# A nanobody interface with SRP19

The target was the signal recognition particle 19 kDa protein (SRP19) of an Archaeoglobi archaeon. Its site spanned two helices, a short stretch of strand and adjoining loops, mixing charged side chains with nonpolar patches.

Target sequence: MSEMIVYPAYIDATLKKSEGRYIAKRHAVPDPTVEEMMRAAENLGILIEVEREKAYPRQWWKKGRLRVKKTKSKGVVLREIAEEIRKMRAQRS

Starting nanobody (VHH): EVQLLESGGGLVQAGDSLRLSCAASGRTFSDYGFGWFRQAPGKEREFVAAIMRSGVLKYYADSVKGRFTISRDNAKNTVYLQMNSLKPEDTAIYYCAALRYLLDDSYPRPSGYDYWGQGTQVTVSS

Predicted structure:
Amino acid sequence: MSEMIVYPAYIDATLKKSEGRYIAKRHAVPDPTVEEMMRAAENLGILIEVEREKAYPRQWWKKGRLRVKKTKSKGVVLREIAEEIRKMRAQRS
Amino acid sequence: EVQLLESGGGLVQAGDSLRLSCAASGRTFSDYGFGWFRQAPGKEREFVAAIMRSGVLKYYADSVKGRFTISRDNAKNTVYLQMNSLKPEDTAIYYCAALRYLLDDSYPRPSGYDYWGQGTQVTVSS
Repeated sequence: MSEMIVYPAYIDATLKKSEGRYIAKRHAVPDPTVEEMMRAAENLGILIEVEREKAYPRQWWKKGRLRVKKTKSKGVVLREIAEEIRKMRAQRS
Repeated sequence: EVQLLESGGGLVQAGDSLRLSCAASGRTFSDYGFGWFRQAPGKEREFVAAIMRSGVLKYYADSVKGRFTISRDNAKNTVYLQMNSLKPEDTAIYYCAALRYLLDDSYPRPSGYDYWGQGTQVTVSS
């Protein structure tokens, strides 16, 4: 089974690509938390592991990363996680 | 579209262990997360433990941490609650419940669950 690591930086609309954002800004979400990301991956059925102590390089204050099933290309998986967070945020009221 | 049946309850003494089972029937057990709740006479339903669809995310009420363990077996379409070091305060009807989506604060609330079992009685005598 193919797996991939997902950092909050990969989908963070407040970061530049040089700072770790992997997907286009229009697809990203501002300030995603590991908690939101793990719920999104859980709801998408792809969550394998949550590693709360791992941080993206030069962003040591934003701890956490996920291990997820790589069911599609990296970019598509990341966009799906971001979209799920957007949906979950919209349902919070 | 999920039917839940709890089993494994009974009368035990303080300090004993019990394992509750929740057999799920219907489509796509693996699409759901599950929770255990309990209700003593005259009290509201209280969250006990939850396990999400992946099995990775697990949650416990403070009153049961370290004593109770939730698990799931997708091959048997069954959720388990292993209850160790039982206390008289654990006496209640235990309910299994299923949820499809994990939202903020949904797992500890009965309103966050879509389907419910009929419950199994656990009585812990001192």

All structures and outcomes here reflect a computer model's view of the interface, and none was measured. Numbering is sequential along each chain and follows no antibody scheme. Every swap was made in the binder, and each variant was built on and compared with the best design so far.

## CDR2 and CDR3 around the target's Asn43

Round 1 introduced R53H and Y101N, which on this prediction would make binding weaker. The binder's Arg53 had hydrogen-bonded to the target's Glu42 and the backbone of Asn43, while its Tyr101 rested against that asparagine. The shorter replacements may have lacked reach, but the variant could not be placed reliably.

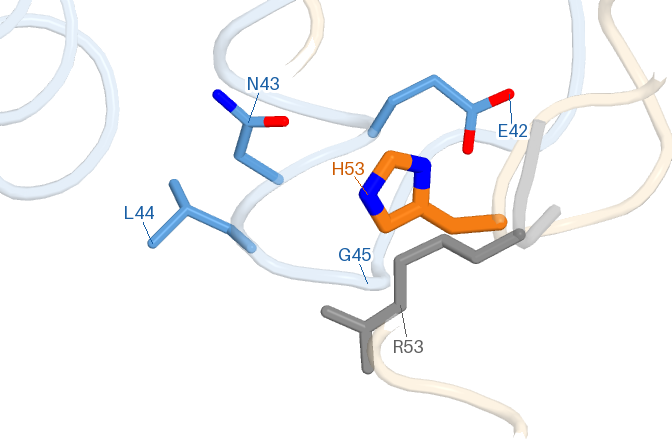
R53H, with the old side chain in gray, the new in orange, and target residues including Glu42 and Asn43 in blue. Only one of the repeated predictions is pictured each time, with dashes for its possible hydrogen bonds; some don't hold up in repeat predictions, and the text doesn't count them.

Round 2 tried R53K and Y101R, and predicted affinity rose. Lys53 preserved the hydrogen bonds of the arginine it replaced. Arg101 still lay against the target's Asn43 but also reached the second helix, forming a salt bridge with Glu84 and a hydrogen bond with Gln91. Those links plausibly explained the gain, although neither swap was tested alone. Both were carried forward.

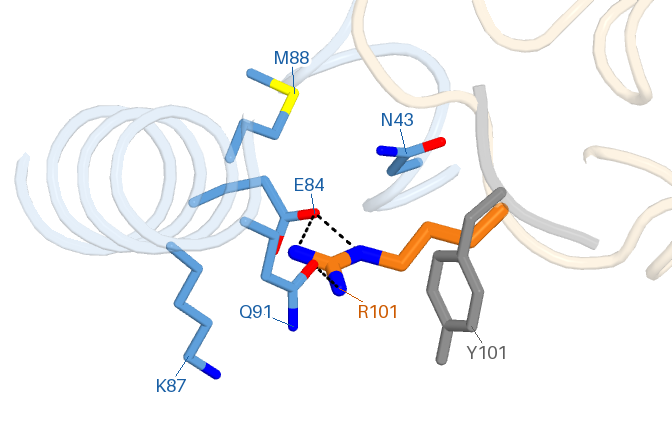
Y101R with the target's Asn43, Glu84 and Gln91.

With K53T and L102F in round 3, the modelled interaction suffered badly. The binder's Lys53 had packed against the target's Glu42 and Asn43, and its Leu102 against the target's Arg39. No dependable arrangement emerged to show how the short threonine or the bulky ring fitted.

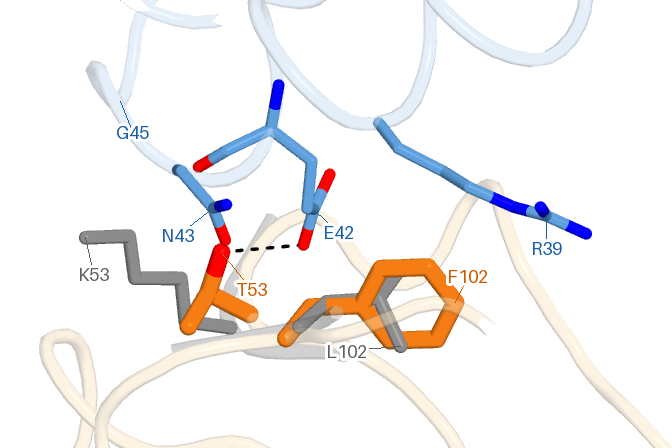
K53T and L102F with the target's Arg39, Glu42 and Asn43.

According to the prediction, K53R and L102F in round 4 made the binder worse at holding the target. Arg53 kept the hydrogen bonds but lost lysine's packing on the target's Glu42 and Asn43. Phe102 added a contact with that glutamate, so the loss could have reflected poorer packing at 53, an awkward ring at 102, or both.

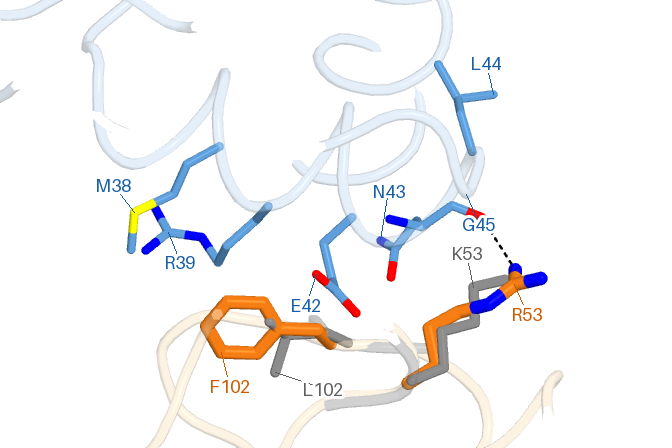
K53R and L102F beside the target's Arg39, Glu42 and Asn43.

In round 5, R101N and R109L probably sank affinity far below that of the best design so far, as computed. The variant had no trustworthy placement. The binder's Arg109 had only grazed the target's Ser93, so suspicion fell on Asn101, too short and neutral to replace the salt bridge to the target's Glu84.

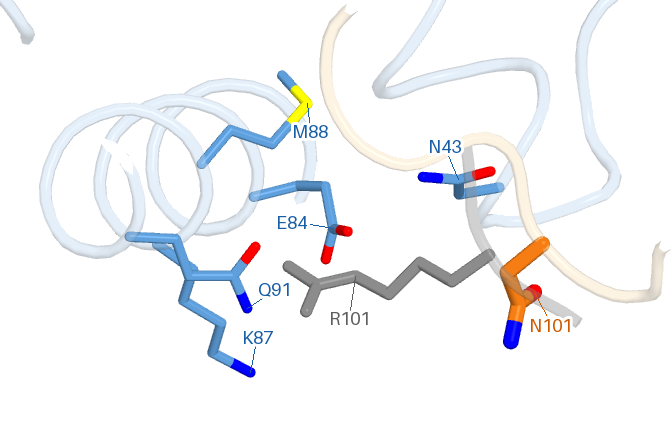
R101N with the target's Asn43, Glu84 and Gln91.

Round 6 paired L102A with R109Y, which on this prediction would make binding much weaker. Alanine lacks most of the hydrocarbon that leucine had laid against the target's Arg39. That may have mattered, but the complex was too uncertain to interpret, and Tyr109 could have contributed.

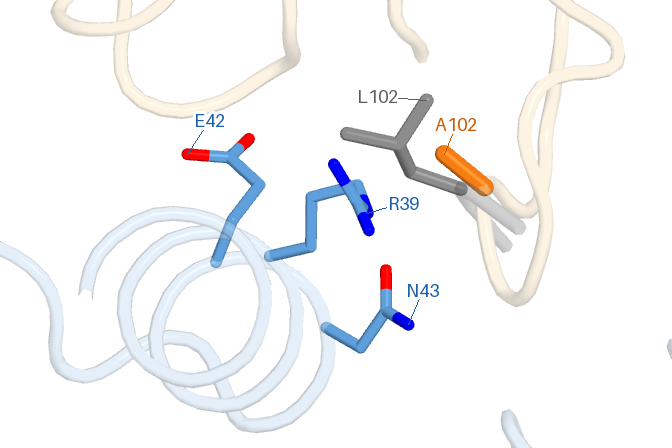
L102A with the target's Arg39, Glu42 and Asn43.

For the R101W and L102F variant of round 7, predicted affinity fell. Trp101 still touched the target's Asn43 but gave up the links to Glu84 and Gln91, while the binder's Phe102 again reached the target's Glu42. Added aromatic surface seemed a poor exchange for complementary charge.

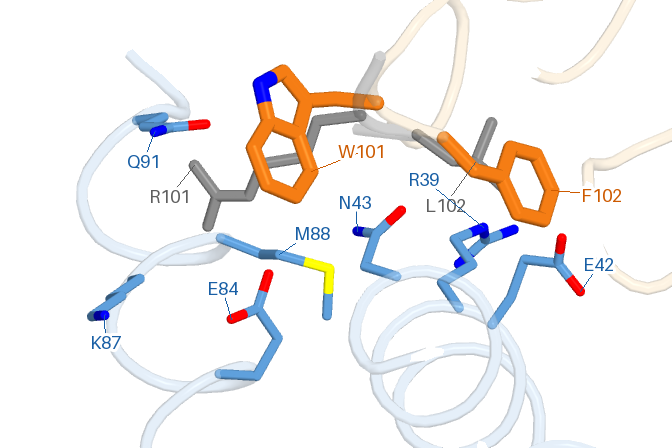
R101W and L102F with the target's Glu42, Asn43, Glu84 and Gln91.

## CDR3 and the surface around the target's Met88

Round 8 brought D104Y and P108L, and the modelled interaction benefited. Asp104 had formed salt bridges with the target's Arg39 and Arg92. Tyr104 instead packed across both target helices, touching Glu36, Met88, Arg89 and the nearby Arg92, with a hydrogen bond to Glu36 and one from its own backbone to Arg39. The binder's Leu103 also gained contact with the target's Met88.

An aromatic ring can lie along methionine and the hydrocarbon stems of charged residues, which may have been worth more than exposed ion pairs. Position 108 made no lasting target contact before or after, though replacing proline could have reshaped the loop. Both swaps were kept.

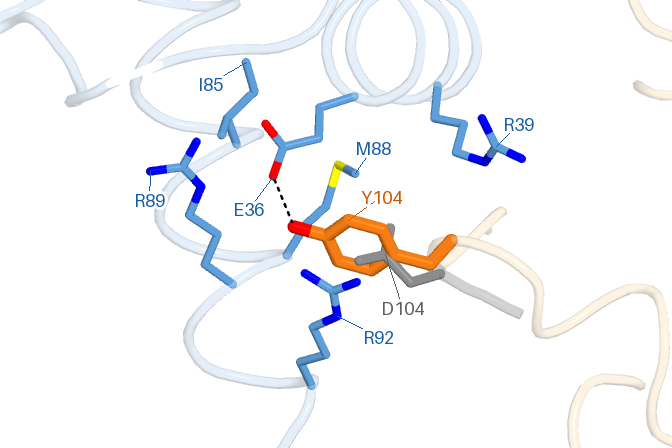
D104Y with the target's Glu36, Arg39, Met88, Arg89 and Arg92.

According to the prediction, K53Y and Y104M in round 9 left the binder far worse at holding the target. The swaps removed both the lysine beside the target's Glu42 and the ring bridging the helices. Without a credible complex, their effects could not be separated.

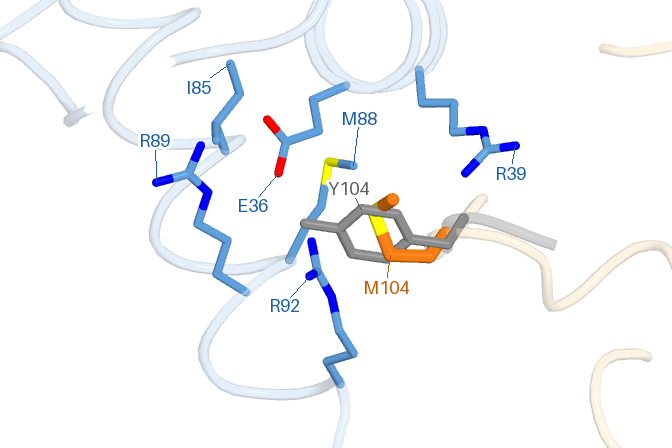
Y104M with the target's Glu36, Met88, Arg89 and Arg92.

In round 10, L103V and G112S probably lifted affinity above that of the best design so far, as modelled. Val103 touched the target's Met88 and Gln91 just as leucine had, and position 112 made no persistent target contact. The contacts did not explain the gain. Both swaps were carried forward.

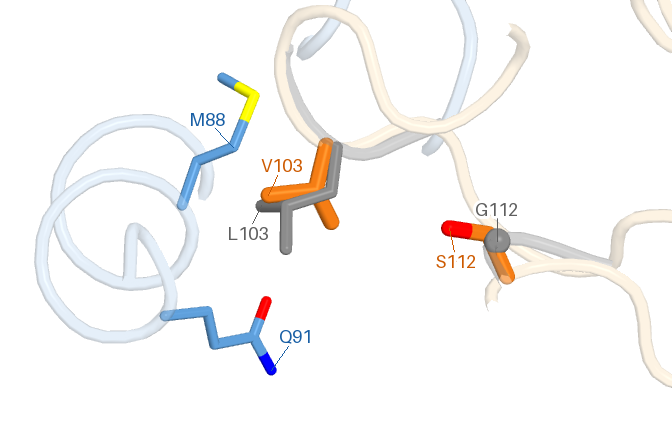
L103V and G112S with the target's Met88 and Gln91.

Round 11 combined Y59K and Y104Q, which on this prediction would make binding much weaker. Gln104 hydrogen-bonded to the target's Arg92 but lost the contacts with Glu36, Met88 and Arg89, suggesting that a slender amide could not replace the ring. Lys59 also lost tyrosine's faint touch on the target's Met38 and Arg39.

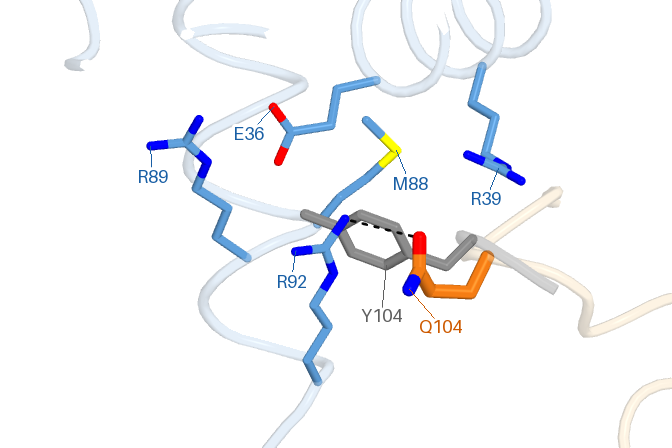
Y104Q with the target's Glu36, Met88, Arg89 and Arg92.

## The target's charged side chains

For M52L and R101K in round 12, predicted affinity fell steeply. Leu52 packed against the target's Glu42 as methionine had. Lys101 retained the salt bridge to the target's Glu84 but lost the hydrogen bond to Gln91. Arginine's broad guanidinium group may have served two partners better, although a cost from Leu52 could not be excluded.

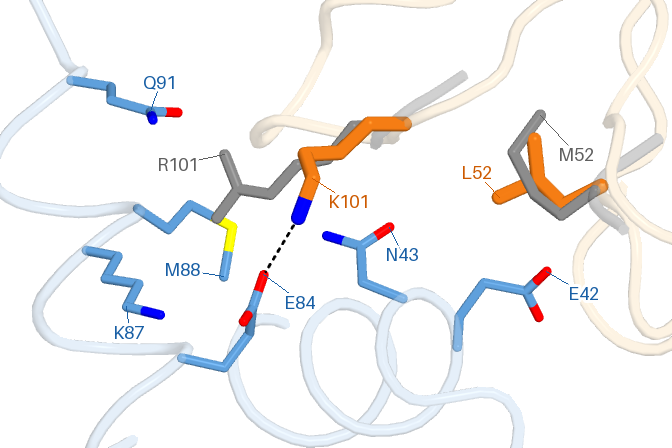
M52L and R101K with the target's Glu42, Glu84 and Gln91.

With Y59R and L102I in round 13, the modelled interaction was essentially unaffected. Ile102 reproduced leucine's contacts. Arg59 gained a salt bridge to the target's Glu35 but approached the target's Arg39 and Arg52, so attraction and repulsion may have cancelled. Neither swap was kept.

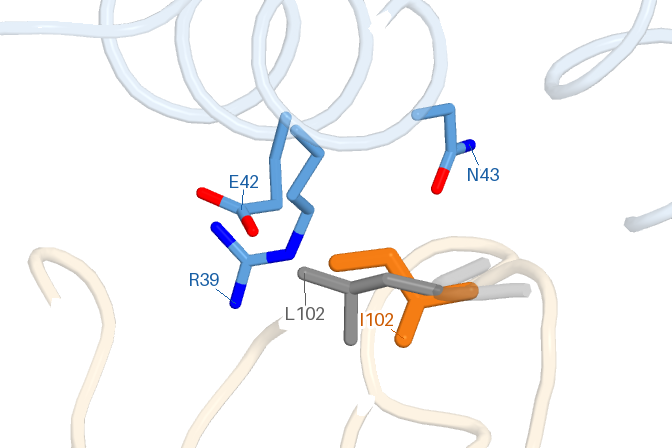
L102I with the target's Arg39, Glu42 and Asn43.

According to the prediction, Y59L and Y107R in round 14 made the binder much worse at holding the target. Leu59 lost a marginal contact, and Arg107 placed positive charge beside the target's Arg39. Repulsion may have disturbed the loop, since the binder's Tyr104 also lost its backbone bond to that arginine and its packing on the target's Arg89.

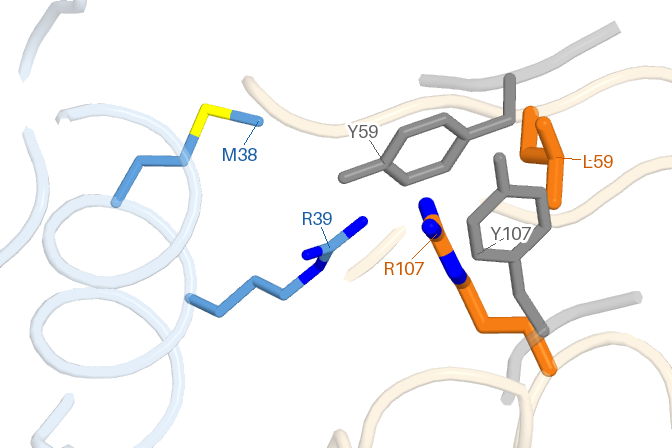
Y59L and Y107R with the target's Met38 and Arg39.

## Packing along CDR2 and CDR3

In round 15, V56L and Y104W probably lowered affinity, by the model's estimate. Leu56 kept valine's contacts with the target's Leu47 and Ile48. Trp104 covered the same target residues as tyrosine but hydrogen-bonded to the backbone of Met88 in place of Glu36, hinting that tyrosine's hydroxyl mattered as well as its ring.

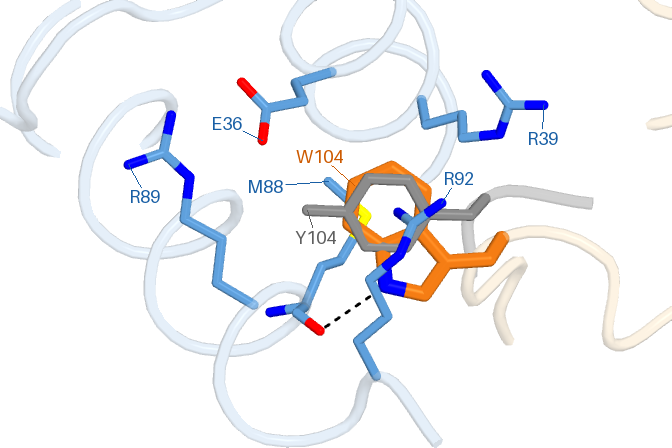
Y104W with the target's Glu36, Met88, Arg89 and Arg92.

Round 16 tried Y104E and Y107E, which on this prediction would weaken binding. The new glutamates formed salt bridges with the target's Arg92 and Arg39, respectively, and the binder's Leu102 gained contact with the target's Glu42. These gains apparently did not repay the loss of Tyr104's contacts with the target's Glu36, Met88 and Arg89.

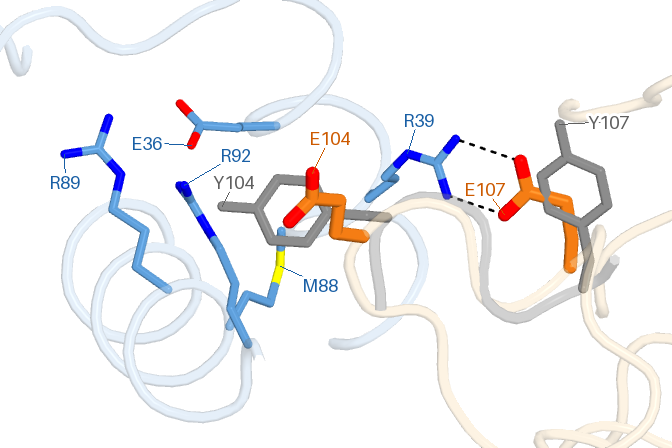
Y104E and Y107E with the target's Glu36, Arg39, Met88 and Arg92.

For M52K and V103S in round 17, predicted affinity dropped sharply. Met52 had rested on the target's Glu42, and Val103 on the target's Met88 and Gln91. Polar replacements may have eroded this packing, and the placement was too doubtful to tell whether lysine paired with the glutamate.

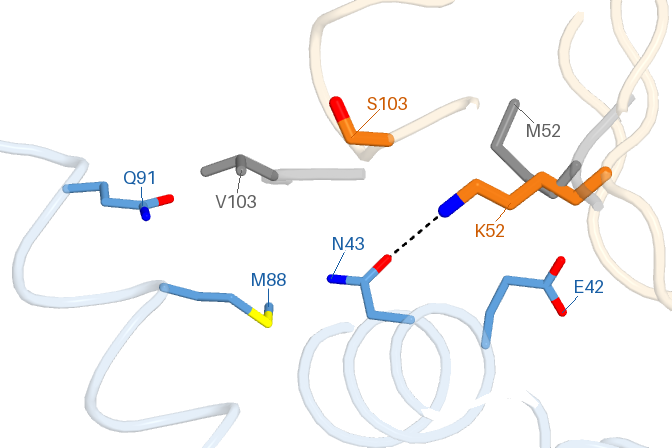
M52K and V103S with the target's Glu42, Met88 and Gln91.

With L57I and Y104G in round 18, the modelled interaction suffered severely. Ile57 kept leucine's contacts with the target's Met38, Glu42 and Leu47, whereas Gly104 retained only the backbone bond to the target's Arg39. The missing ring was the likelier cause, perhaps compounded by glycine's flexibility.

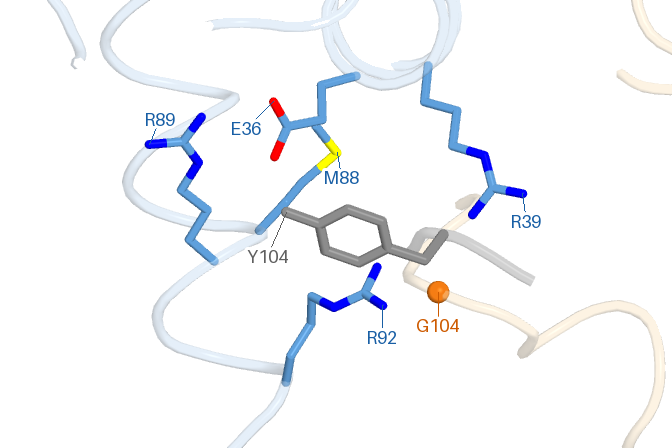
Y104G with the target's Glu36, Arg39, Met88, Arg89 and Arg92.

## The whole interface

The best design overall came from round 10. It carried R53K, Y101R, L103V, D104Y, P108L and G112S and was predicted to bind far better than the start, with moderate confidence in its modelled interface.

Final sequence: EVQLLESGGGLVQAGDSLRLSCAASGRTFSDYGFGWFRQAPGKEREFVAAIMKSGVLKYYADSVKGRFTISRDNAKNTVYLQMNSLKPEDTAIYYCAALRRLVYDSYLRPSSYDYWGQGTQVTVSS

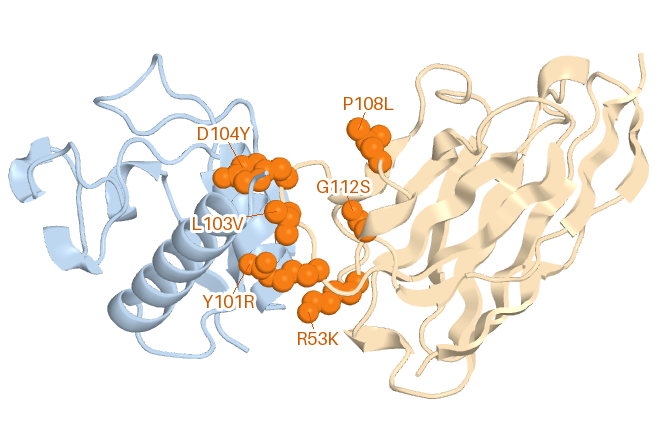
The final complex, with the target in pale blue, the binder in pale orange and the changed side chains as orange spheres.

The predictions favored a CDR3 that engaged both target helices. They preferred arginine at binder position 101, facing the target's Glu84 and Gln91, and tyrosine at 104, spanning the target's Glu36, Met88, Arg89 and Arg92. Between these lay aliphatic side chains: leucine or perhaps isoleucine at 102, and valine at 103. In CDR2, Met52, Lys53 and Ser54 surrounded the target's Glu42, while the nonpolar Val56 and Leu57 covered the target's Leu47.

Because the swaps came in pairs, each preference remained an inference. The predictions argued against giving up Tyr104 even for salt bridges, replacing Lys53 or Arg101, placing phenylalanine or alanine at 102, making 52 and 103 polar together, and bringing uncompensated positive charge near the target's Arg39.